A site made of a polar loop, two tryptophans and a helix that mixes methionine with carboxylate and amide groups poses a problem of balance: a binder has to cover the nonpolar surface without stranding the polar groups beside it. The target here is a DUF2750 domain-containing protein from Mucilaginibacter, and its partner is an 84-residue minibinder. All structures and binding outcomes are computational estimates, and none has been measured.

Target sequence: MTANNMLQDTEAIEGKYTLFIEKTVASKLVWVLKGKNGWANSHAADSEDVVVIPFWSDRALAKVCAKDDWRGYLPVEIPLVEFLESWCVDMAENEMLAGINWDAKMVGKEAEALNVALDMLNRLKAINSAIAFKNYGSIDEFIADISESND

Starting binder sequence: SDDENYSPEILEVREKFMRFGDEHLKTGDYKEFKRKVEETVKGFSKEELEELYQASKNREPKNLLEFIIPLKIMALLKKAIEER

The predicted pose of the binder on its target:
Amino acid sequence: MTANNMLQDTEAIEGKYTLFIEKTVASKLVWVLKGKNGWANSHAADSEDVVVIPFWSDRALAKVCAKDDWRGYLPVEIPLVEFLESWCVDMAENEMLAGINWDAKMVGKEAEALNVALDMLNRLKAINSAIAFKNYGSIDEFIADISESND
Amino acid sequence: SDDENYSPEILEVREKFMRFGDEHLKTGDYKEFKRKVEETVKGFSKEELEELYQASKNREPKNLLEFIIPLKIMALLKKAIEER
Repeated sequence: MTANNMLQDTEAIEGKYTLFIEKTVASKLVWVLKGKNGWANSHAADSEDVVVIPFWSDRALAKVCAKDDWRGYLPVEIPLVEFLESWCVDMAENEMLAGINWDAKMVGKEAEALNVALDMLNRLKAINSAIAFKNYGSIDEFIADISESND
Repeated sequence: SDDENYSPEILEVREKFMRFGDEHLKTGDYKEFKRKVEETVKGFSKEELEELYQASKNREPKNLLEFIIPLKIMALLKKAIEER
């Protein structure tokens, strides 16, 4: 891989991450691949104890990845509130990473779950979303809790 | 169901481990969870551990926690299998 190809791959990865934040906040949905025995997941090459769960901004992006090791997995939507309050929190507690808008070659960002949550919450705040959480009275309360926990 | 391929004793232990995992997530006490799993399988043969490992893998989770808990159980069982 040449230096120019690495720069283009990085920009594409960051662009897919930005798209993920924008589209999931707009739709209030996050897509995941689900099979009989759980959700599609991977491990970091240098850390077999670290699980990465990939998520997508739309069904079509998830569906093109349902091949090879993930053949037979189906795109399933997760409501954004559940993704933020349950998935991101549980993944962070268990030191799991989020794969973000990976393509069919499994290329894309691996991100800390609470950093993804923070980016989504900041976007929700920026658009003055009326989103209601089960565990928090406001977007600001949720952001504050994440910032304190990340210390 | 694929559960019909496992002994009733193995399936009972699998569900017991799910309860240990649920308690661990409520308390944050991983050391106690690990201790309970290891104590329960202390007398198991390698073959019994492998059956339990496969039974733990062959579970249809309803939510993320039901997915995460079996992964932790399977990691502990894999270590126990290697020690046999």

In the starting model, the binder's fourth helix lays L64 against target W87, L65 against target D90, F67 across target G38, W39, N41 and I53, and I68 against target N94 and M96. Further along that helix, K72 rests on target N94 and hydrogen-bonds to it. From the preceding loop, binder P61 covers target N37, G38 and W39, while binder D2, near the amino terminus, forms a salt bridge with target K36. Each round makes its substitutions in the running best, initially this binder.

Round 1 introduces R59Y and L71F, and computed binding goes down. Binder R59, in the loop, only grazes target K36 and N37, and L71, in helix 4, does the same at target V51. Aromatic rings could in principle extend such marginal contacts, but the variant has no reliable placement in which to assess them.

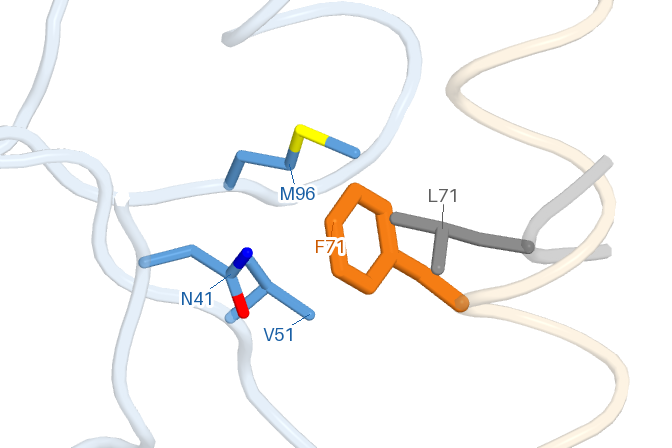
L71F is shown near target N41, V51 and M96, with the old side chain in gray, the new one in orange and target residues in blue. Only one of the repeated predictions is pictured each time, with dashes for its possible hydrogen bonds; the text counts only contacts that most of the models share.

With E60Y, P61L and L64Y, round 2 greatly underperforms in silico. The binder loop loses a carboxylate near target K36 and the rigid proline that covers target N37 to W39, while a bulkier ring replaces the leucine on target W87. A looser loop or crowding could be responsible, though the new geometry is uncertain.

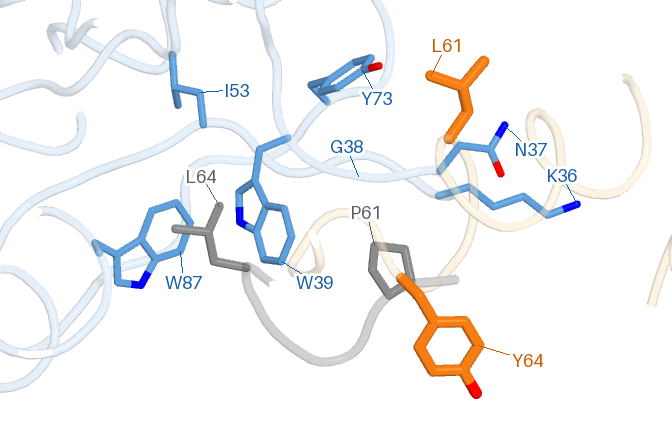
P61L and L64Y, overlaid on the earlier pose, appear with target residues including N37, W39 and W87.

Round 3 combines P61Y, N63I and I68T and is expected to reduce affinity. Besides the loop proline, it replaces N63, at the edge of target W39. Threonine at helix position 68 offers less hydrocarbon than isoleucine, which plausibly suits target M96 less well, but no dependable model of the complex emerges.

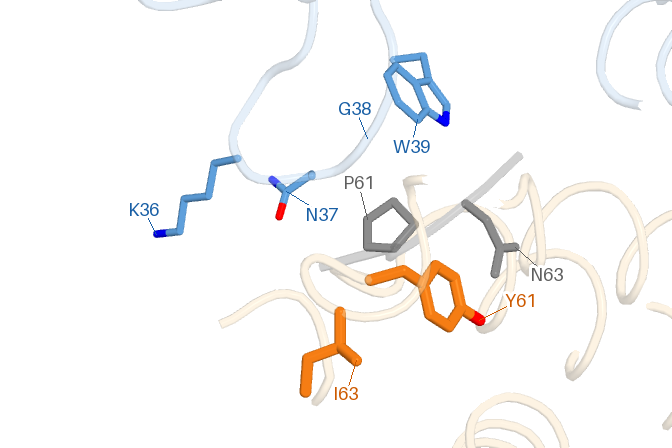
P61Y and N63I are drawn beside target K36, N37, G38 and W39.

The round 4 pair, R59E and L65V, lowers computed binding. One reverses a loop charge near target K36 and N37, and the other shortens the side chain resting on target D90. Valine is also less favorable in helices than leucine, a possible cost that the poorly defined complex cannot confirm.

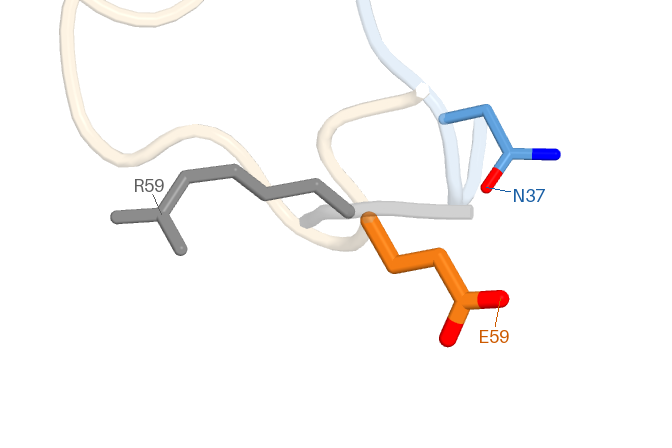
R59E is shown next to target N37.

In round 5, D2A, R59M and L71Y together underperform in silico. Alanine cannot keep the salt bridge from binder position 2 to target K36, whereas the other substitutions affect only glancing contacts. The lost charge pair is a reasonable suspect, but it is not tested alone and the new contacts are unresolved.

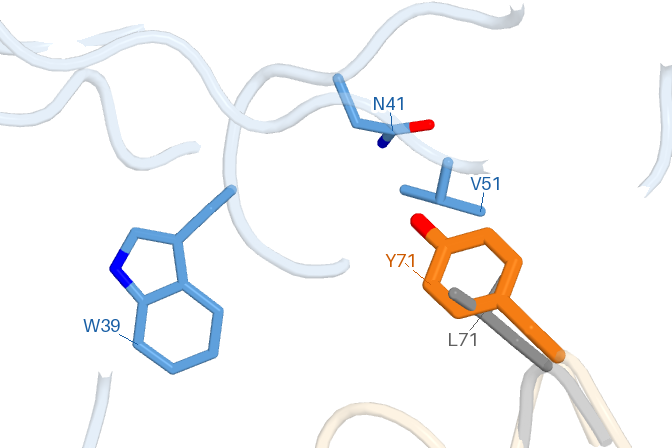
L71Y, superimposed on the earlier pose, is shown with target W39, N41 and V51.

Round 6 makes E38I and L64F, and predicted affinity falls. Binder E38, in helix 2, has no persistent contact with the target, while L64 lies against target W87. A flat phenyl ring may fit there less well than branched leucine, although the variant cannot be placed with confidence.

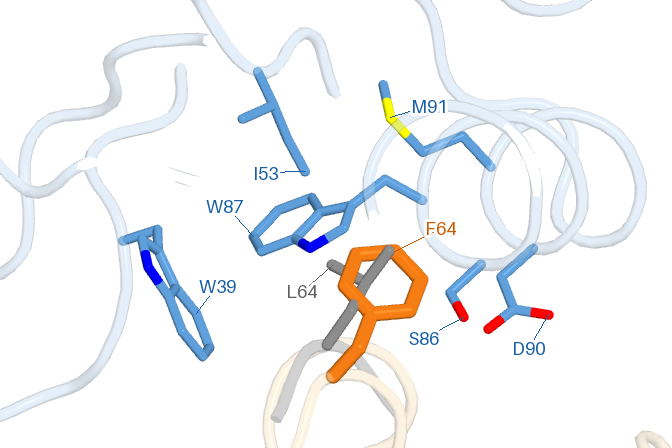
L64F appears among target W39, I53, S86, W87, D90 and M91.

N58H, L65F and F67Y, in round 7, are expected to reduce affinity. Binder N58, in helix 3, brushes target K36 and N37. In helix 4, the substitutions enlarge the side chain on target D90 and add a hydroxyl to the ring over target G38 and W39. Burying a hydroxyl costs hydration, but without a trustworthy pose the cause remains open.

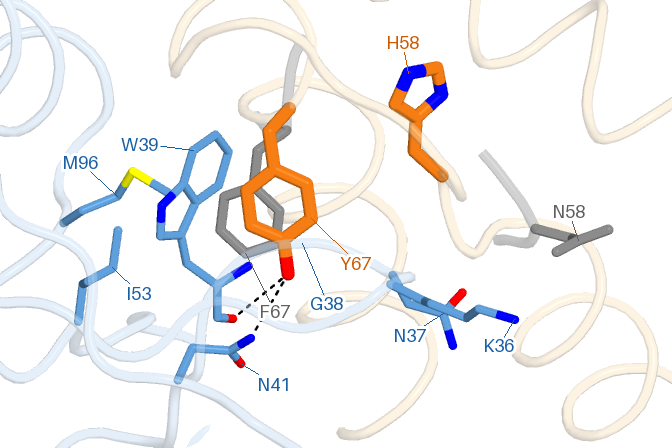
F67Y and N58H are shown with target residues including N37, G38, W39 and N41.

Round 8 brings E60W, I68Y and K72N, and computed binding drops steeply. Both helix 4 residues that lie against target N94 change, as does the loop glutamate near target K36. The variant's contacts are uncertain, but asparagine may be too short to reproduce the lysine's hydrogen bond.

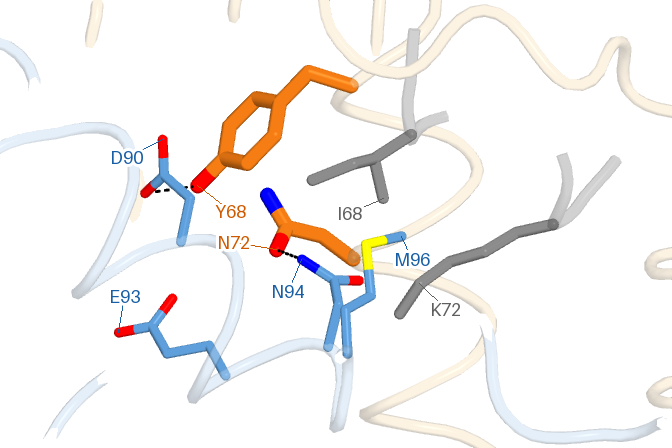
I68Y and K72N are drawn with target D90, E93, N94 and M96.

The K57A and E60L variant of round 9 underperforms by a wide margin in silico. Binder K57, in helix 3, and E60 only skim target N37 and K36, respectively, and the variant has no well-defined pose, so contacts explain little. Tyrosine, tryptophan and leucine at position 60 have each accompanied a large loss, suggesting that its negative charge is useful.

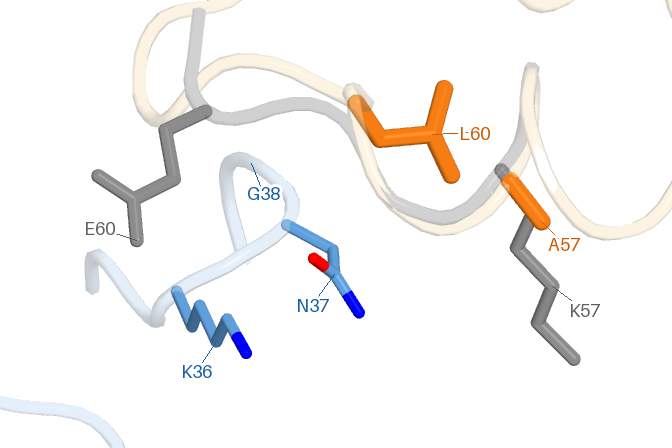
E60L and K57A, laid onto the earlier pose, are shown near target K36, N37 and G38.

Round 10 introduces K31E and E66D, and computed binding goes up sharply. Neither position, in helices 2 and 4 respectively, contacts the target consistently before or after. Elsewhere, binder N58 gains a hydrogen bond to target N37, and binder F67 loses its packing against target N41 and I53. The benefit is presumably indirect, perhaps through greater negative charge or a shift in how the helices sit. Both substitutions pass into the new running best.

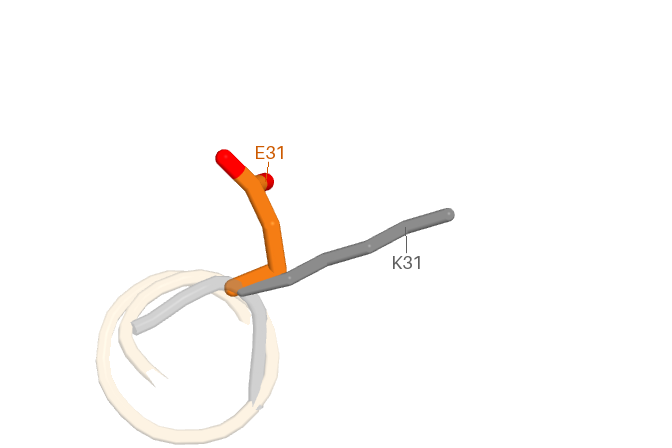
K31E is shown with the old binder laid onto the new pose and no target residue close enough to draw.

Adding L65H, F67Y and K79H in round 11 is expected to reduce affinity greatly. All lie in helix 4, where position 79 stays out of steady contact. Binder H65 keeps its packing on target D90 and adds a hydrogen bond to it, Y67 stays on target G38 and W39 while bonding to target N41, and I68 now reaches target D90. These gains do not explain the loss; the new bonds may simply fail to repay the removal of water from polar groups.

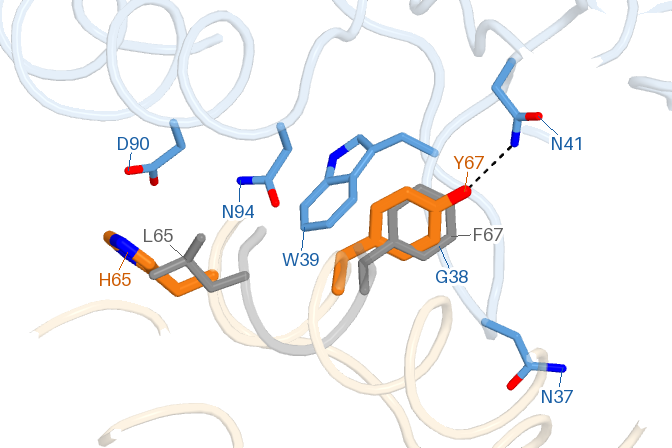
F67Y and L65H appear with target residues including W39, N41, D90 and N94.

Round 12 tests R59K, L65F and L71F, which strongly underperform in silico. The loop keeps its positive charge near target N37, but helix 4 exchanges two leucines for rings, one at target D90 and one bordering target N41, V51 and M96. Excess bulk is a plausible cause, although the predicted arrangement is unreliable.

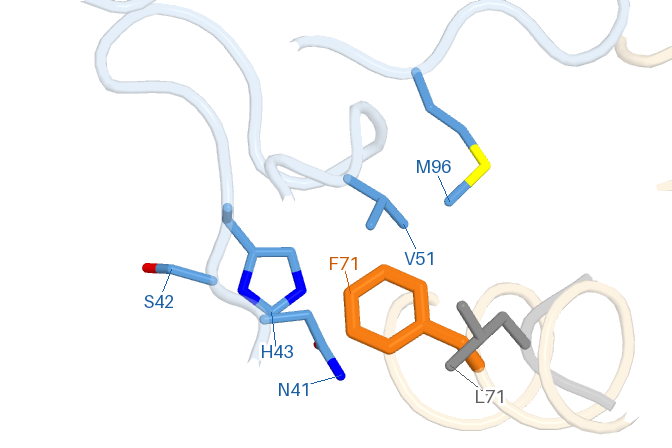
L71F is drawn among target N41, S42, H43, V51 and M96.

With L25Q, R59P and N63S in round 13, computed binding falls a long way. Binder L25, in helix 1, lightly touches target N94, and the two loop residues are similarly peripheral to target N37 and W39. Proline could restrict the loop's backbone, but these slight contacts and an uncertain pose leave the loss unexplained.

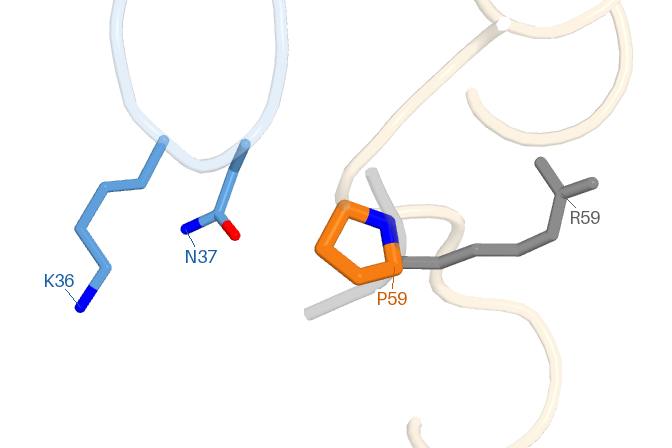
R59P is shown beside target K36 and N37.

Round 14 pairs E60Y with L64R, and predicted affinity is much reduced. The loop again gives up its carboxylate near target K36, and a charged side chain replaces the leucine on target W87. Arginine might seem suited to the acidic residues nearby, but no convincing pose supports that pairing. As with the aromatic replacements, the loss of leucine's fit may matter.

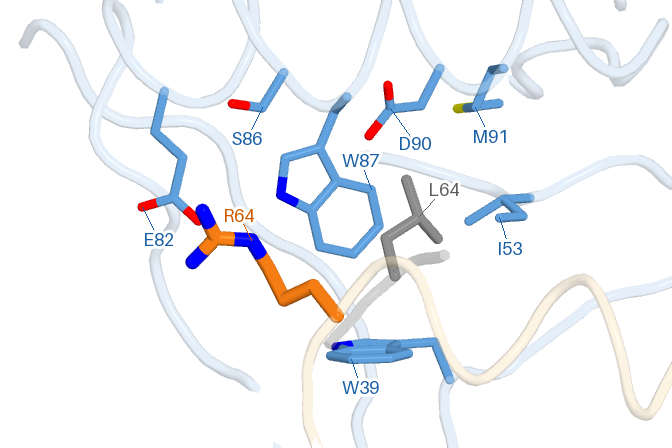
L64R, overlaid on the earlier pose, is shown with target residues including E82, W87 and D90.

In round 15, N63W, L71Q and K72N underperform heavily in silico. They put a large ring in the loop near target W39, make helix position 71 polar beside target V51 and M96, and shorten the hydrogen-bond donor to target N94. Lysine's reach may again be missed, though the new contacts cannot be established.

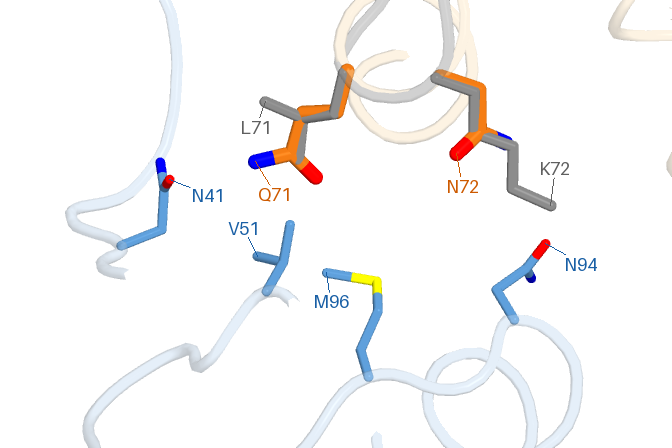
L71Q and K72N, superimposed on the earlier pose, appear with target N41, V51, N94 and M96.

Round 16 makes L25F, N58E and P61A, and computed binding goes down sharply. Binder F25 remains marginal to target N94. Where the proline lay against target N37 and G38, A61 makes backbone-mediated hydrogen bonds with target K34 and K36, and binder E58 and R59 make others with target N37. Meanwhile, binder L65 loses its packing on target D90, and K72 its hydrogen bond to target N94. The loop seems to gain its bonds at the expense of helix 4.

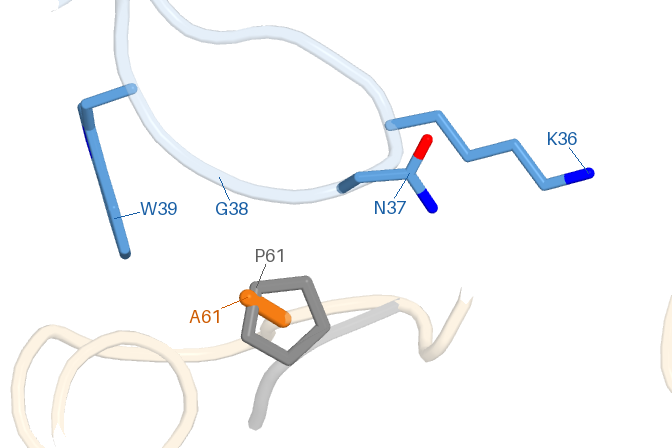
P61A is drawn with target K36, N37, G38 and W39.

N58S, N63D and P70I, in round 17, are expected to enhance affinity greatly. In helix 3, S58 gives up the hydrogen bond to target N37 and merely grazes it, while loop residue D63 remains at the edge of target W39. Position 70 has no lasting target contact in either form, but binder I68 gains packing on target D90. Replacing proline restores a backbone amide hydrogen and may regularize helix 4, and the added negative charge could also contribute. Their effects cannot be separated, and all three substitutions join the running best.

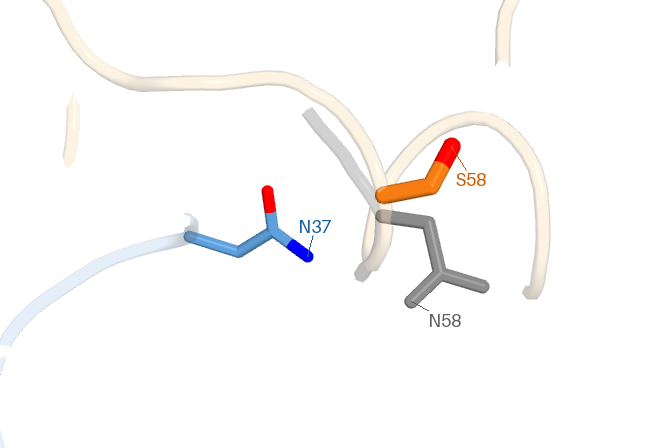
N58S is shown next to target N37.

Round 18 applies L64V, F67H and L71Y, and the variant falls far behind in silico. Within helix 4, the side chain on target W87 shortens, the ring on target G38 and W39 becomes smaller and more polar, and the residue near target V51 and M96 grows. Poorer coverage of the tryptophans is a reasonable inference, though the variant's placement is doubtful.

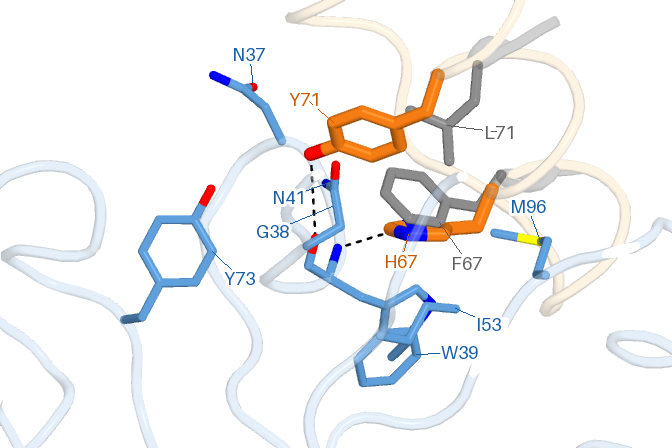
F67H and L71Y appear with target residues including G38, W39, N41 and M96.

The best design overall is that of round 17, which carries K31E, N58S, N63D, E66D and P70I. It far outperforms the starting binder in silico, and its interface is predicted with confidence.

Final binder sequence: SDDENYSPEILEVREKFMRFGDEHLKTGDYEEFKRKVEETVKGFSKEELEELYQASKSREPKDLLDFIIILKIMALLKKAIEER

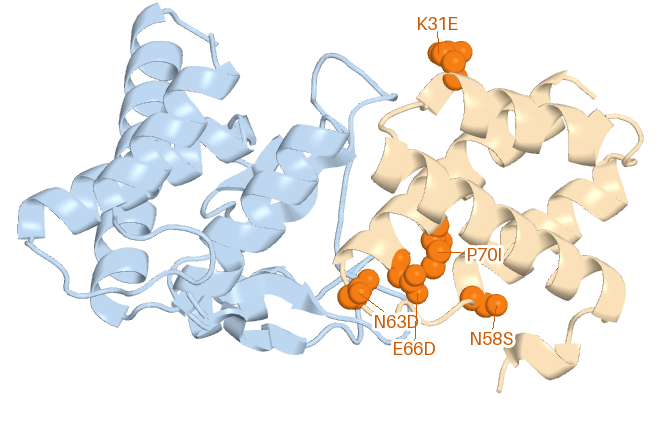
The whole final complex is shown with the target in pale blue, the binder in pale orange and the side chains that differ from the start as orange spheres.

For this target, the predictions favor a largely nonpolar helical face with polar contacts at its margins. On the binder, that means leucine at 64 against target W87, leucine at 65 against target D90, phenylalanine at 67 over target G38 and W39, and isoleucine at 68 across target D90, N94 and M96. A long donor, K72, reaches target N94, while P61 fits against target N37 and G38, and the acidic D2 and E60 engage target K36. Because substitutions always come in groups, each of these preferences is an inference.

The predictions disfavor combinations that put aromatic bulk at binder positions 64, 65, 68 or 71, make the nonpolar face more polar, or remove E60 or P61, and extra hydrogen bonds are no assurance of higher computed affinity. Both favored sets leave the main contact residues intact and make the binder more negative outside them, and one also removes a proline from the helix that carries the interface.